# Designing a minibinder against Csx3

Csx3 is a bacterial CRISPR-associated protein. The target sequence, possibly a single domain of it, was: MKVVLCGPSHSGKSCLREGLKQVIQGLHRKGQAPYPFFITACPDGEGSWYAETVRRDPVLAEKLKKNYKSKFTWKFAQKVANDVQNTSLSFNLIDVGGRIDDKNRLIMQYATHAVILSRDVNLVPEWEQFCSELKLKTIAILQSDLEGVEDKLETEIPILKGSIHGLKRGEDVSTRPMVQKLAEVLVRLSQEV

The starting binder, a 63-residue miniprotein with three helices, was: EEEEEFTEEQLEYIFFFFHKLRDNGVDIDKVFPEAIRLVIEIQRGGREITIEDIHELMQRAEQ

The two are predicted to dock like this:
Amino acid sequence: MKVVLCGPSHSGKSCLREGLKQVIQGLHRKGQAPYPFFITACPDGEGSWYAETVRRDPVLAEKLKKNYKSKFTWKFAQKVANDVQNTSLSFNLIDVGGRIDDKNRLIMQYATHAVILSRDVNLVPEWEQFCSELKLKTIAILQSDLEGVEDKLETEIPILKGSIHGLKRGEDVSTRPMVQKLAEVLVRLSQEV
Amino acid sequence: EEEEEFTEEQLEYIFFFFHKLRDNGVDIDKVFPEAIRLVIEIQRGGREITIEDIHELMQRAEQ
């Protein structure tokens, strides 16, 4: 299973990814899911390990930051695409950049399914078209309701649709009802065939 | 001073390896010495880092 988490920038994809990670890793420890492997296709030099490195070794962190800026190139996209193509693991969730571009196309062409997260619902149709052109089966379309106070379920079948609230950096969203529901859908999908 | 011990190619391998570890929720402090040894061994062997390299390290760290 190779599922892409995609959608426009600033929709909270990283927060959702972390919440899904916590839920599915918890299920795996209970013997209820395969090991979930995560592949981040958008190189984020301000990620948690990078910030942790700055605290320990500012000189090393600066050198890594310089190399990270050069990794916004096609070389990084090619390495990630190779990982997606060649992985032998049964559960892979790929977090891609927030743009419809050739780098994302290069990576996503080796995936099988898509989850679309968008703060602006008007951008969903273009992401649906992009996924369709790449022959990805869209299994969820979710609105990111950053200012909301509750999740909303619209439909479960054939595509999980609804909204997830409060996908803000640093928030623990593993208990959000829609994060739990999406994790259930992903786990069930990973166990087919 | 410690960066004088790593070549530019080794720094690139470290970046990709640790990026993948973080993607999967690995506590870098717990695996740092083993992760560094492994990534340098892979680089010296002239091969690419694979998803299976990351997964194997993670499973060892869970034992």

The site on the target included an aromatic patch (W49, Y68, F72 and F76, near P43), a strand running from F37 to T40, and a loop carrying T87, S88 and L89. Charged target residues such as E52, R55, R56, K75, K79 and D83 lay among them. Nothing was assayed; all structures and effects on binding were predicted by a model.

Changes were made to the binder, always in the parent sequence, meaning the best design up to that point.

## 1. Positions 12, 22 and 52

The complex with a binder bearing E to I at position 12, R to K at 22 and E to Q at 52 was predicted to be looser than with the parent sequence. No reliable pose emerged. Isoleucine could not reproduce the salt bridge from binder E12 to target K75, a possible cost, though the milder changes also affected contacts, with target W49 and S88.

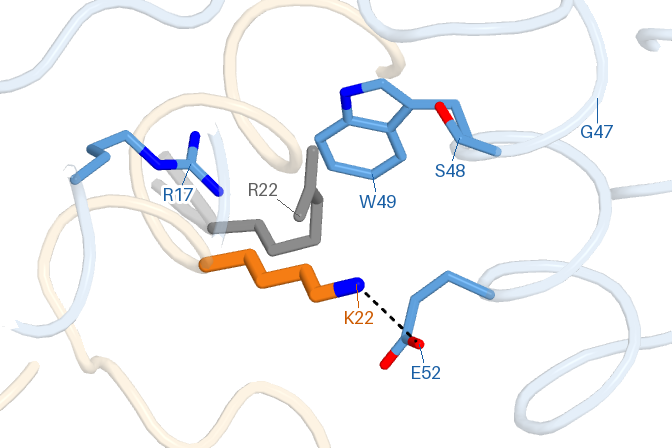
R to K at position 22 near target W49 and E52, with the old side chain gray, the new one orange and target residues blue. Only one of the repeated predictions is pictured each time, with dashes for its possible hydrogen bonds; the description keeps to bonds found in a majority of the models.

## 2. Positions 3, 15 and 51

Once E to D at position 3, F to M at 15 and I to Y at 51 were introduced, the predicted interaction weakened, and the binder could not be placed with confidence. Binder F15 had lain against target W49, Y68 and F76, where flexible methionine may have been a poor substitute for a flat ring. Tyrosine also brought bulk to the contact between binder I51 and target F37.

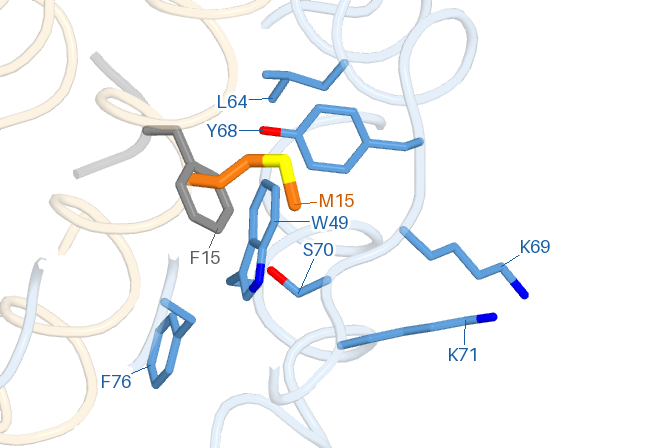
F to M at position 15, with target W49, Y68 and F76.

## 3. Positions 22 and 52

With R to L at position 22 and E to N at 52, the modelled association seemed to deteriorate, leaving no dependable pose. Binder R22 had rested on target W49, and binder E52 had hydrogen-bonded to target S88, which the shorter asparagine may have failed to reach. The starting sequence remained the parent.

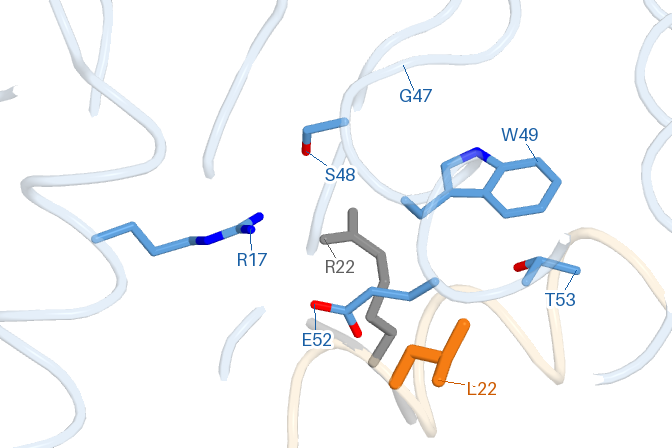
R to L at position 22, with target S48, W49 and E52.

## 4. Positions 23 and 29

Carrying D to A at position 23 and D to E at 29, the binder was expected to attach far more firmly, and this became the parent sequence. Binder A23 gave up the aspartate's hydrogen bonds to target T40 but still touched it. The longer binder E29 moved its salt bridge from target R56 to R55 and lay along target E52, R55 and R56. Avoiding a partly buried charge at 23 and gaining reach at 29 were both plausible benefits.

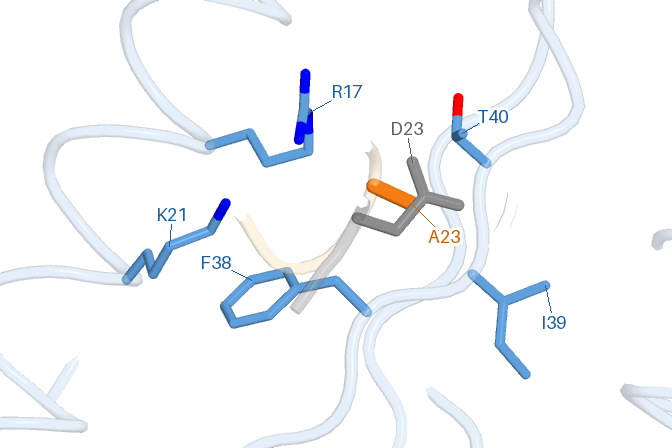
D to A at position 23, with target K21, F38 and T40.

## 5. Positions 24, 32 and 49

Given N to D at position 24, F to W at 32 and I to V at 49, the binder was predicted to bind far worse, with no convincing pose. Binder N24 had hydrogen-bonded to the backbone of target F38, and aspartate lacks its donor group. Tryptophan may also have crowded target R56, D57 and L60, the neighbours of binder F32. Binder I49 had only grazed the target.

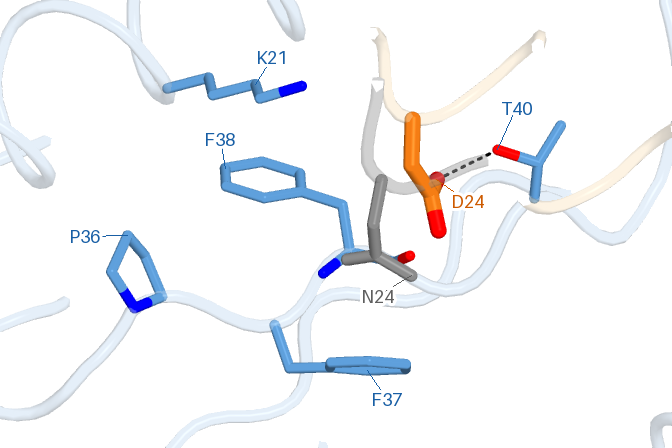
N to D at position 24, with target F37 and F38.

## 6. Positions 23 and 27

A to L at position 23 with D to E at 27 was computed to be much looser than the parent sequence, and the binder's placement was uncertain. Binder A23 had sat against target T40, perhaps leaving too little room for leucine. Glutamate at 27 preserved a negative charge where the aspartate had been close to target E52.

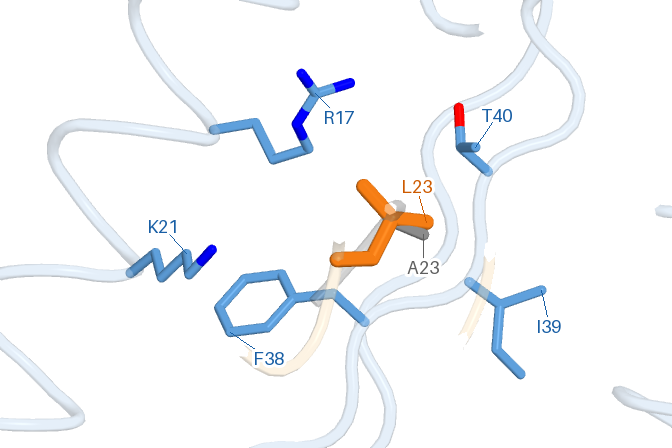
A to L at position 23, with target F38, I39 and T40.

## 7. Positions 3, 19 and 55

The complex with a binder bearing E to S at position 3, H to M at 19 and H to L at 55 was predicted to be tighter, and all three were carried forward. Binder M19 kept the histidine's contacts with target P43 and F76 and added E46 and W49, suggesting that a pliable nonpolar chain suited this hollow. Binder L55 traded target Y35 for F37 while keeping L89, and binder S3 merely brushed target D57.

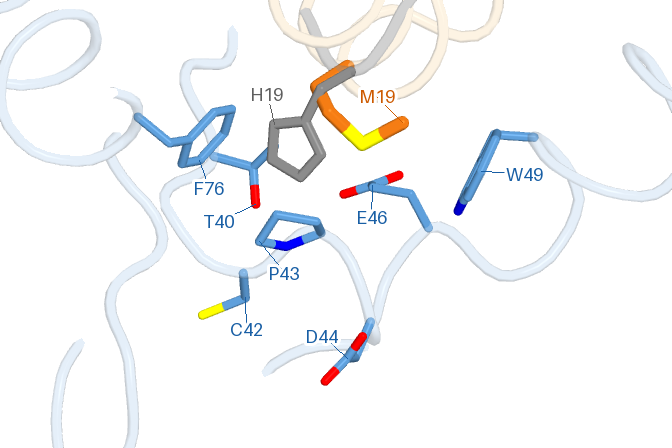
H to M at position 19, with target P43, E46, W49 and F76.

## 8. Positions 11, 16 and 51

Once L to V at position 11, F to Y at 16 and I to F at 51 were introduced, the modelled interaction weakened sharply. The shorter binder V11 lost target L64 and touched L60 instead, while binder Y16 lost target V80 and D83. Binder F51 met the same partners as the isoleucine had. Nearby, the salt bridge between binder E8 and target K71 disappeared.

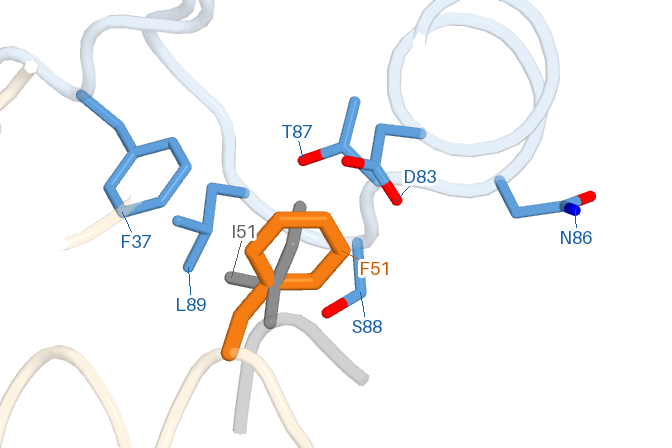
I to F at position 51, with target F37, T87 and L89.

## 9. Positions 16 and 51

With F to Y at position 16 and I to F at 51, the predicted association seemed to deteriorate. Binder Y16 gained a hydrogen bond to target D83 but lost V80, binder F51 added target D83, and binder E48 lost its salt bridge to target K79. The decline was smaller than in design 8, which differed only by valine at 11, suggesting that leucine filled that position better.

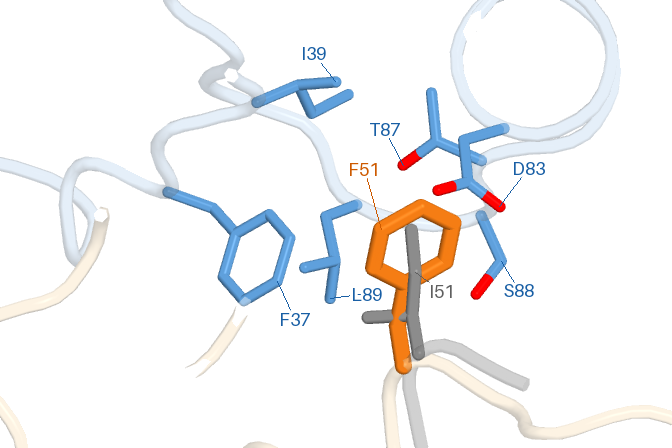
I to F at position 51, with target F37, D83, T87 and L89.

## 10. Positions 23 and 28

Carrying A to V at position 23 and I to Y at 28, the binder was expected to attach far less firmly. Binder V23 kept the alanine's contacts and added target R17. Binder Y28 stopped packing against target W49, instead hydrogen-bonding to its backbone and to target T53, which binder F18 no longer touched. The larger side chains may have disturbed a close fit despite their new contacts.

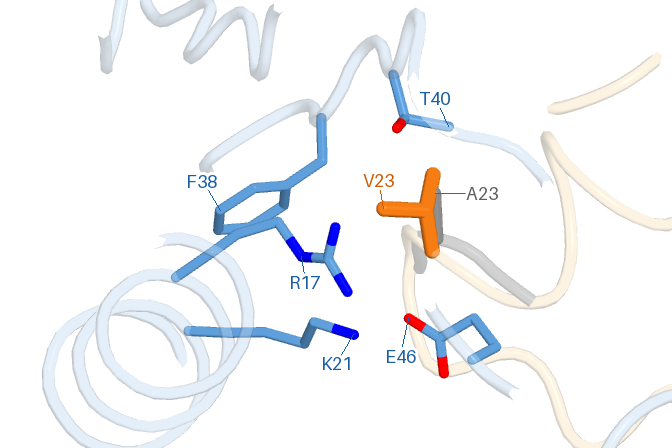
A to V at position 23, with target R17, F38 and T40.

## 11. Positions 15, 29 and 51

Given F to H at position 15, E to S at 29 and I to K at 51, the binder was predicted to bind far worse, and no trustworthy pose was found. Each change had a plausible cost. Histidine put a polar ring into the target's aromatic patch, serine removed the salt bridge to target R55, and lysine placed a charge where isoleucine had met target F37 and L89.

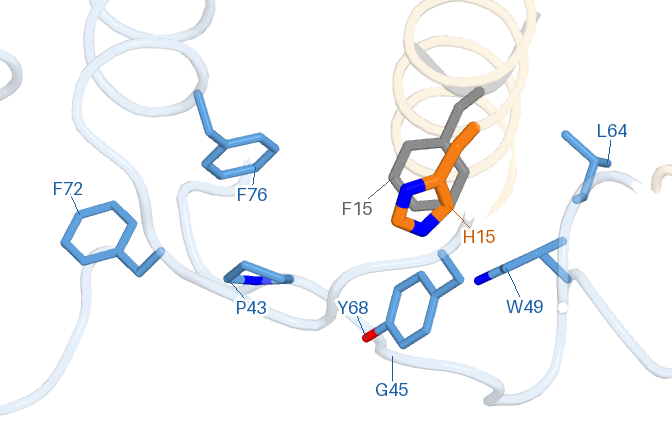
F to H at position 15, with target W49, Y68, F72 and F76.

## 12. Positions 22 and 51

R to D at position 22 with I to F at 51 was computed to be tighter than the parent sequence and replaced it. Binder D22 hydrogen-bonded to the backbone of target W49, although the arginine's salt bridge to target E52 gave way to a pairing of like charges. Binder F51 kept target F37 and L89 and exchanged T87 for Y35. Because F51 had also appeared in weaker designs, the short hydrogen-bond acceptor at 22 may have mattered, but it was never tested alone.

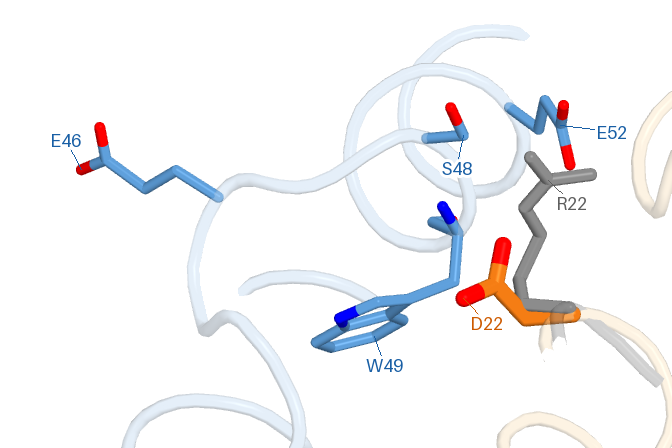
R to D at position 22, with target S48, W49 and E52.

## 13. Positions 15, 29 and 51

The complex with a binder bearing F to W at position 15, E to G at 29 and F to L at 51 was predicted to be far looser. Binder W15 kept the phenylalanine's partners and added target F72, while binder L51 swapped target Y35 for T87. The clearest loss was at binder G29, which retained only a backbone hydrogen bond to target R56. Glycine also tends to destabilize helices.

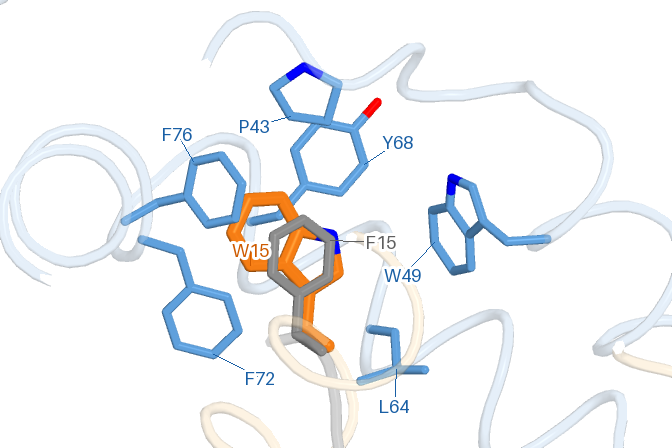
F to W at position 15, with target W49, Y68, F72 and F76.

## 14. Positions 36, 48 and 51

Once I to R at position 36, E to W at 48 and F to L at 51 were introduced, the predicted interaction weakened greatly, and the pose was unresolved. Tryptophan removed the charge that had paired binder E48 with target K79, and leucine removed the ring beside target Y35 and F37. Binder I36 had hardly met the target, so any harm from arginine may have involved the binder's own fold.

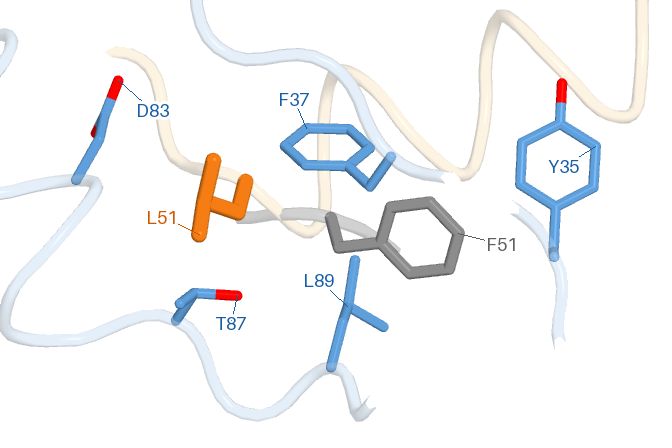
F to L at position 51, with target Y35, F37 and L89.

## 15. Positions 16 and 20

With F to Y at position 16 and K to Q at 20, the modelled association seemed to improve, giving a new parent sequence. Binder Y16 hydrogen-bonded to target D83, formerly the salt-bridge partner of binder K20. Binder Q20 instead lay against target I39 and hydrogen-bonded to the backbone of target T40. Y16 had accompanied declines while K20 was present, so the pair may have been complementary, although positions 22 and 51 also set this background apart.

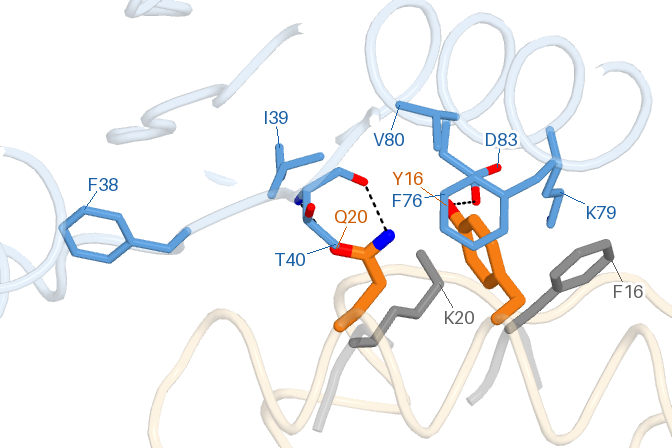
F to Y at position 16 and K to Q at 20, with target I39, T40 and D83.

## 16. Positions 22 and 51

Carrying D to E at position 22 and F to L at 51, the binder was expected to attach far less firmly. Binder E22 added hydrogen bonds to the backbone of target S48 and W49, which did not explain the decline. Binder F51 had by now settled against target F37, I39, D83, V84 and T87, and leucine lost V84 and T87, suggesting that it underfilled the space.

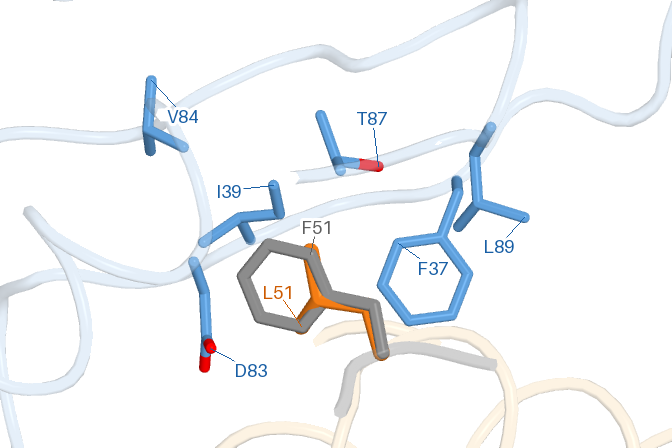
F to L at position 51, with target F37, I39, V84 and T87.

## 17. Positions 20, 27 and 51

Given Q to M at position 20, D to R at 27 and F to D at 51, the binder was predicted to bind worse. Binder R27 turned a repulsion with target E52 into a salt bridge, but binder M20 lost the hydrogen bond to target T40. Binder D51 left target I39, D83 and V84 and hydrogen-bonded to target T87 and S88. The new polar contacts apparently did not repay those losses.

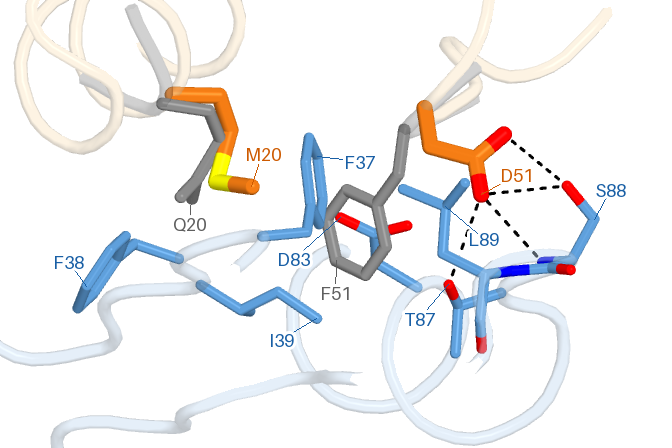
F to D at position 51 and Q to M at 20, with target F37, I39, T40 and S88.

## 18. Positions 28, 32 and 51

I to Y at position 28 with F to Q at 32 and F to Y at 51 was computed to be much looser than the parent sequence. Binder Y28 kept target W49, but binder Q32 abandoned target R56, D57 and L60 for W49. Binder Y51 hydrogen-bonded to target S88 and lost I39, D83 and V84. Reduced nonpolar packing at 32 and 51 was a plausible cause.

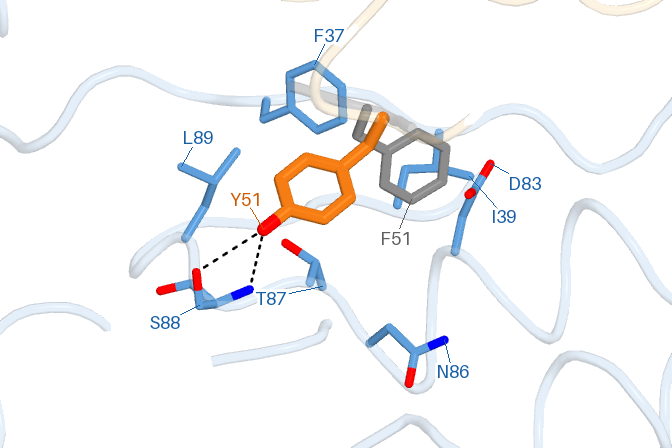
F to Y at position 51, with target F37, T87 and S88.

## The best design

Design 15 was the best overall. It combined the changes from designs 4, 7, 12 and 15, had a confidently modelled interface, and was predicted to bind far better than the starting binder. Its sequence was: EESEEFTEEQLEYIFYFFMQLDANGVDIEKVFPEAIRLVIEIQRGGREITFEDILELMQRAEQ

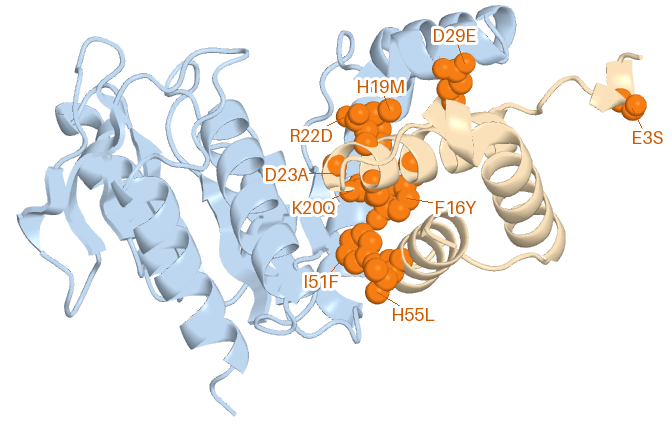
The final complex, with the target pale blue, the binder pale orange and side chains differing from the start as orange spheres.

## What the target wanted from a binder

Since changes came in groups, most preferences were inferences. The predictions favored a nonpolar face on the binder's first helix, with L11, F15 and M19 covering the target's aromatic patch and L64. Along the target's strand they favored a small A23, with the amides Q20 and N24 bonding to its backbone. Binder Y16 supplied a hydroxyl for target D83 and was favored alongside Q20, while a short D22 suited target S48 and W49.

On the binder's second helix, the predictions favored I28 against target W49, F32 against L60, and a long acidic E29 reaching R55. On the third, they favored a ring without a hydroxyl at 51, beside target F37, I39 and V84. Binder E12, E48 and E52 kept polar links to target K75, K79 and S88, respectively.

The predictions argued against enlarging binder position 23, shortening 11, replacing F15, or stripping the acids that faced the target's basic residues. Extra hydrogen bonds or salt bridges did not rescue designs that gave up nonpolar packing.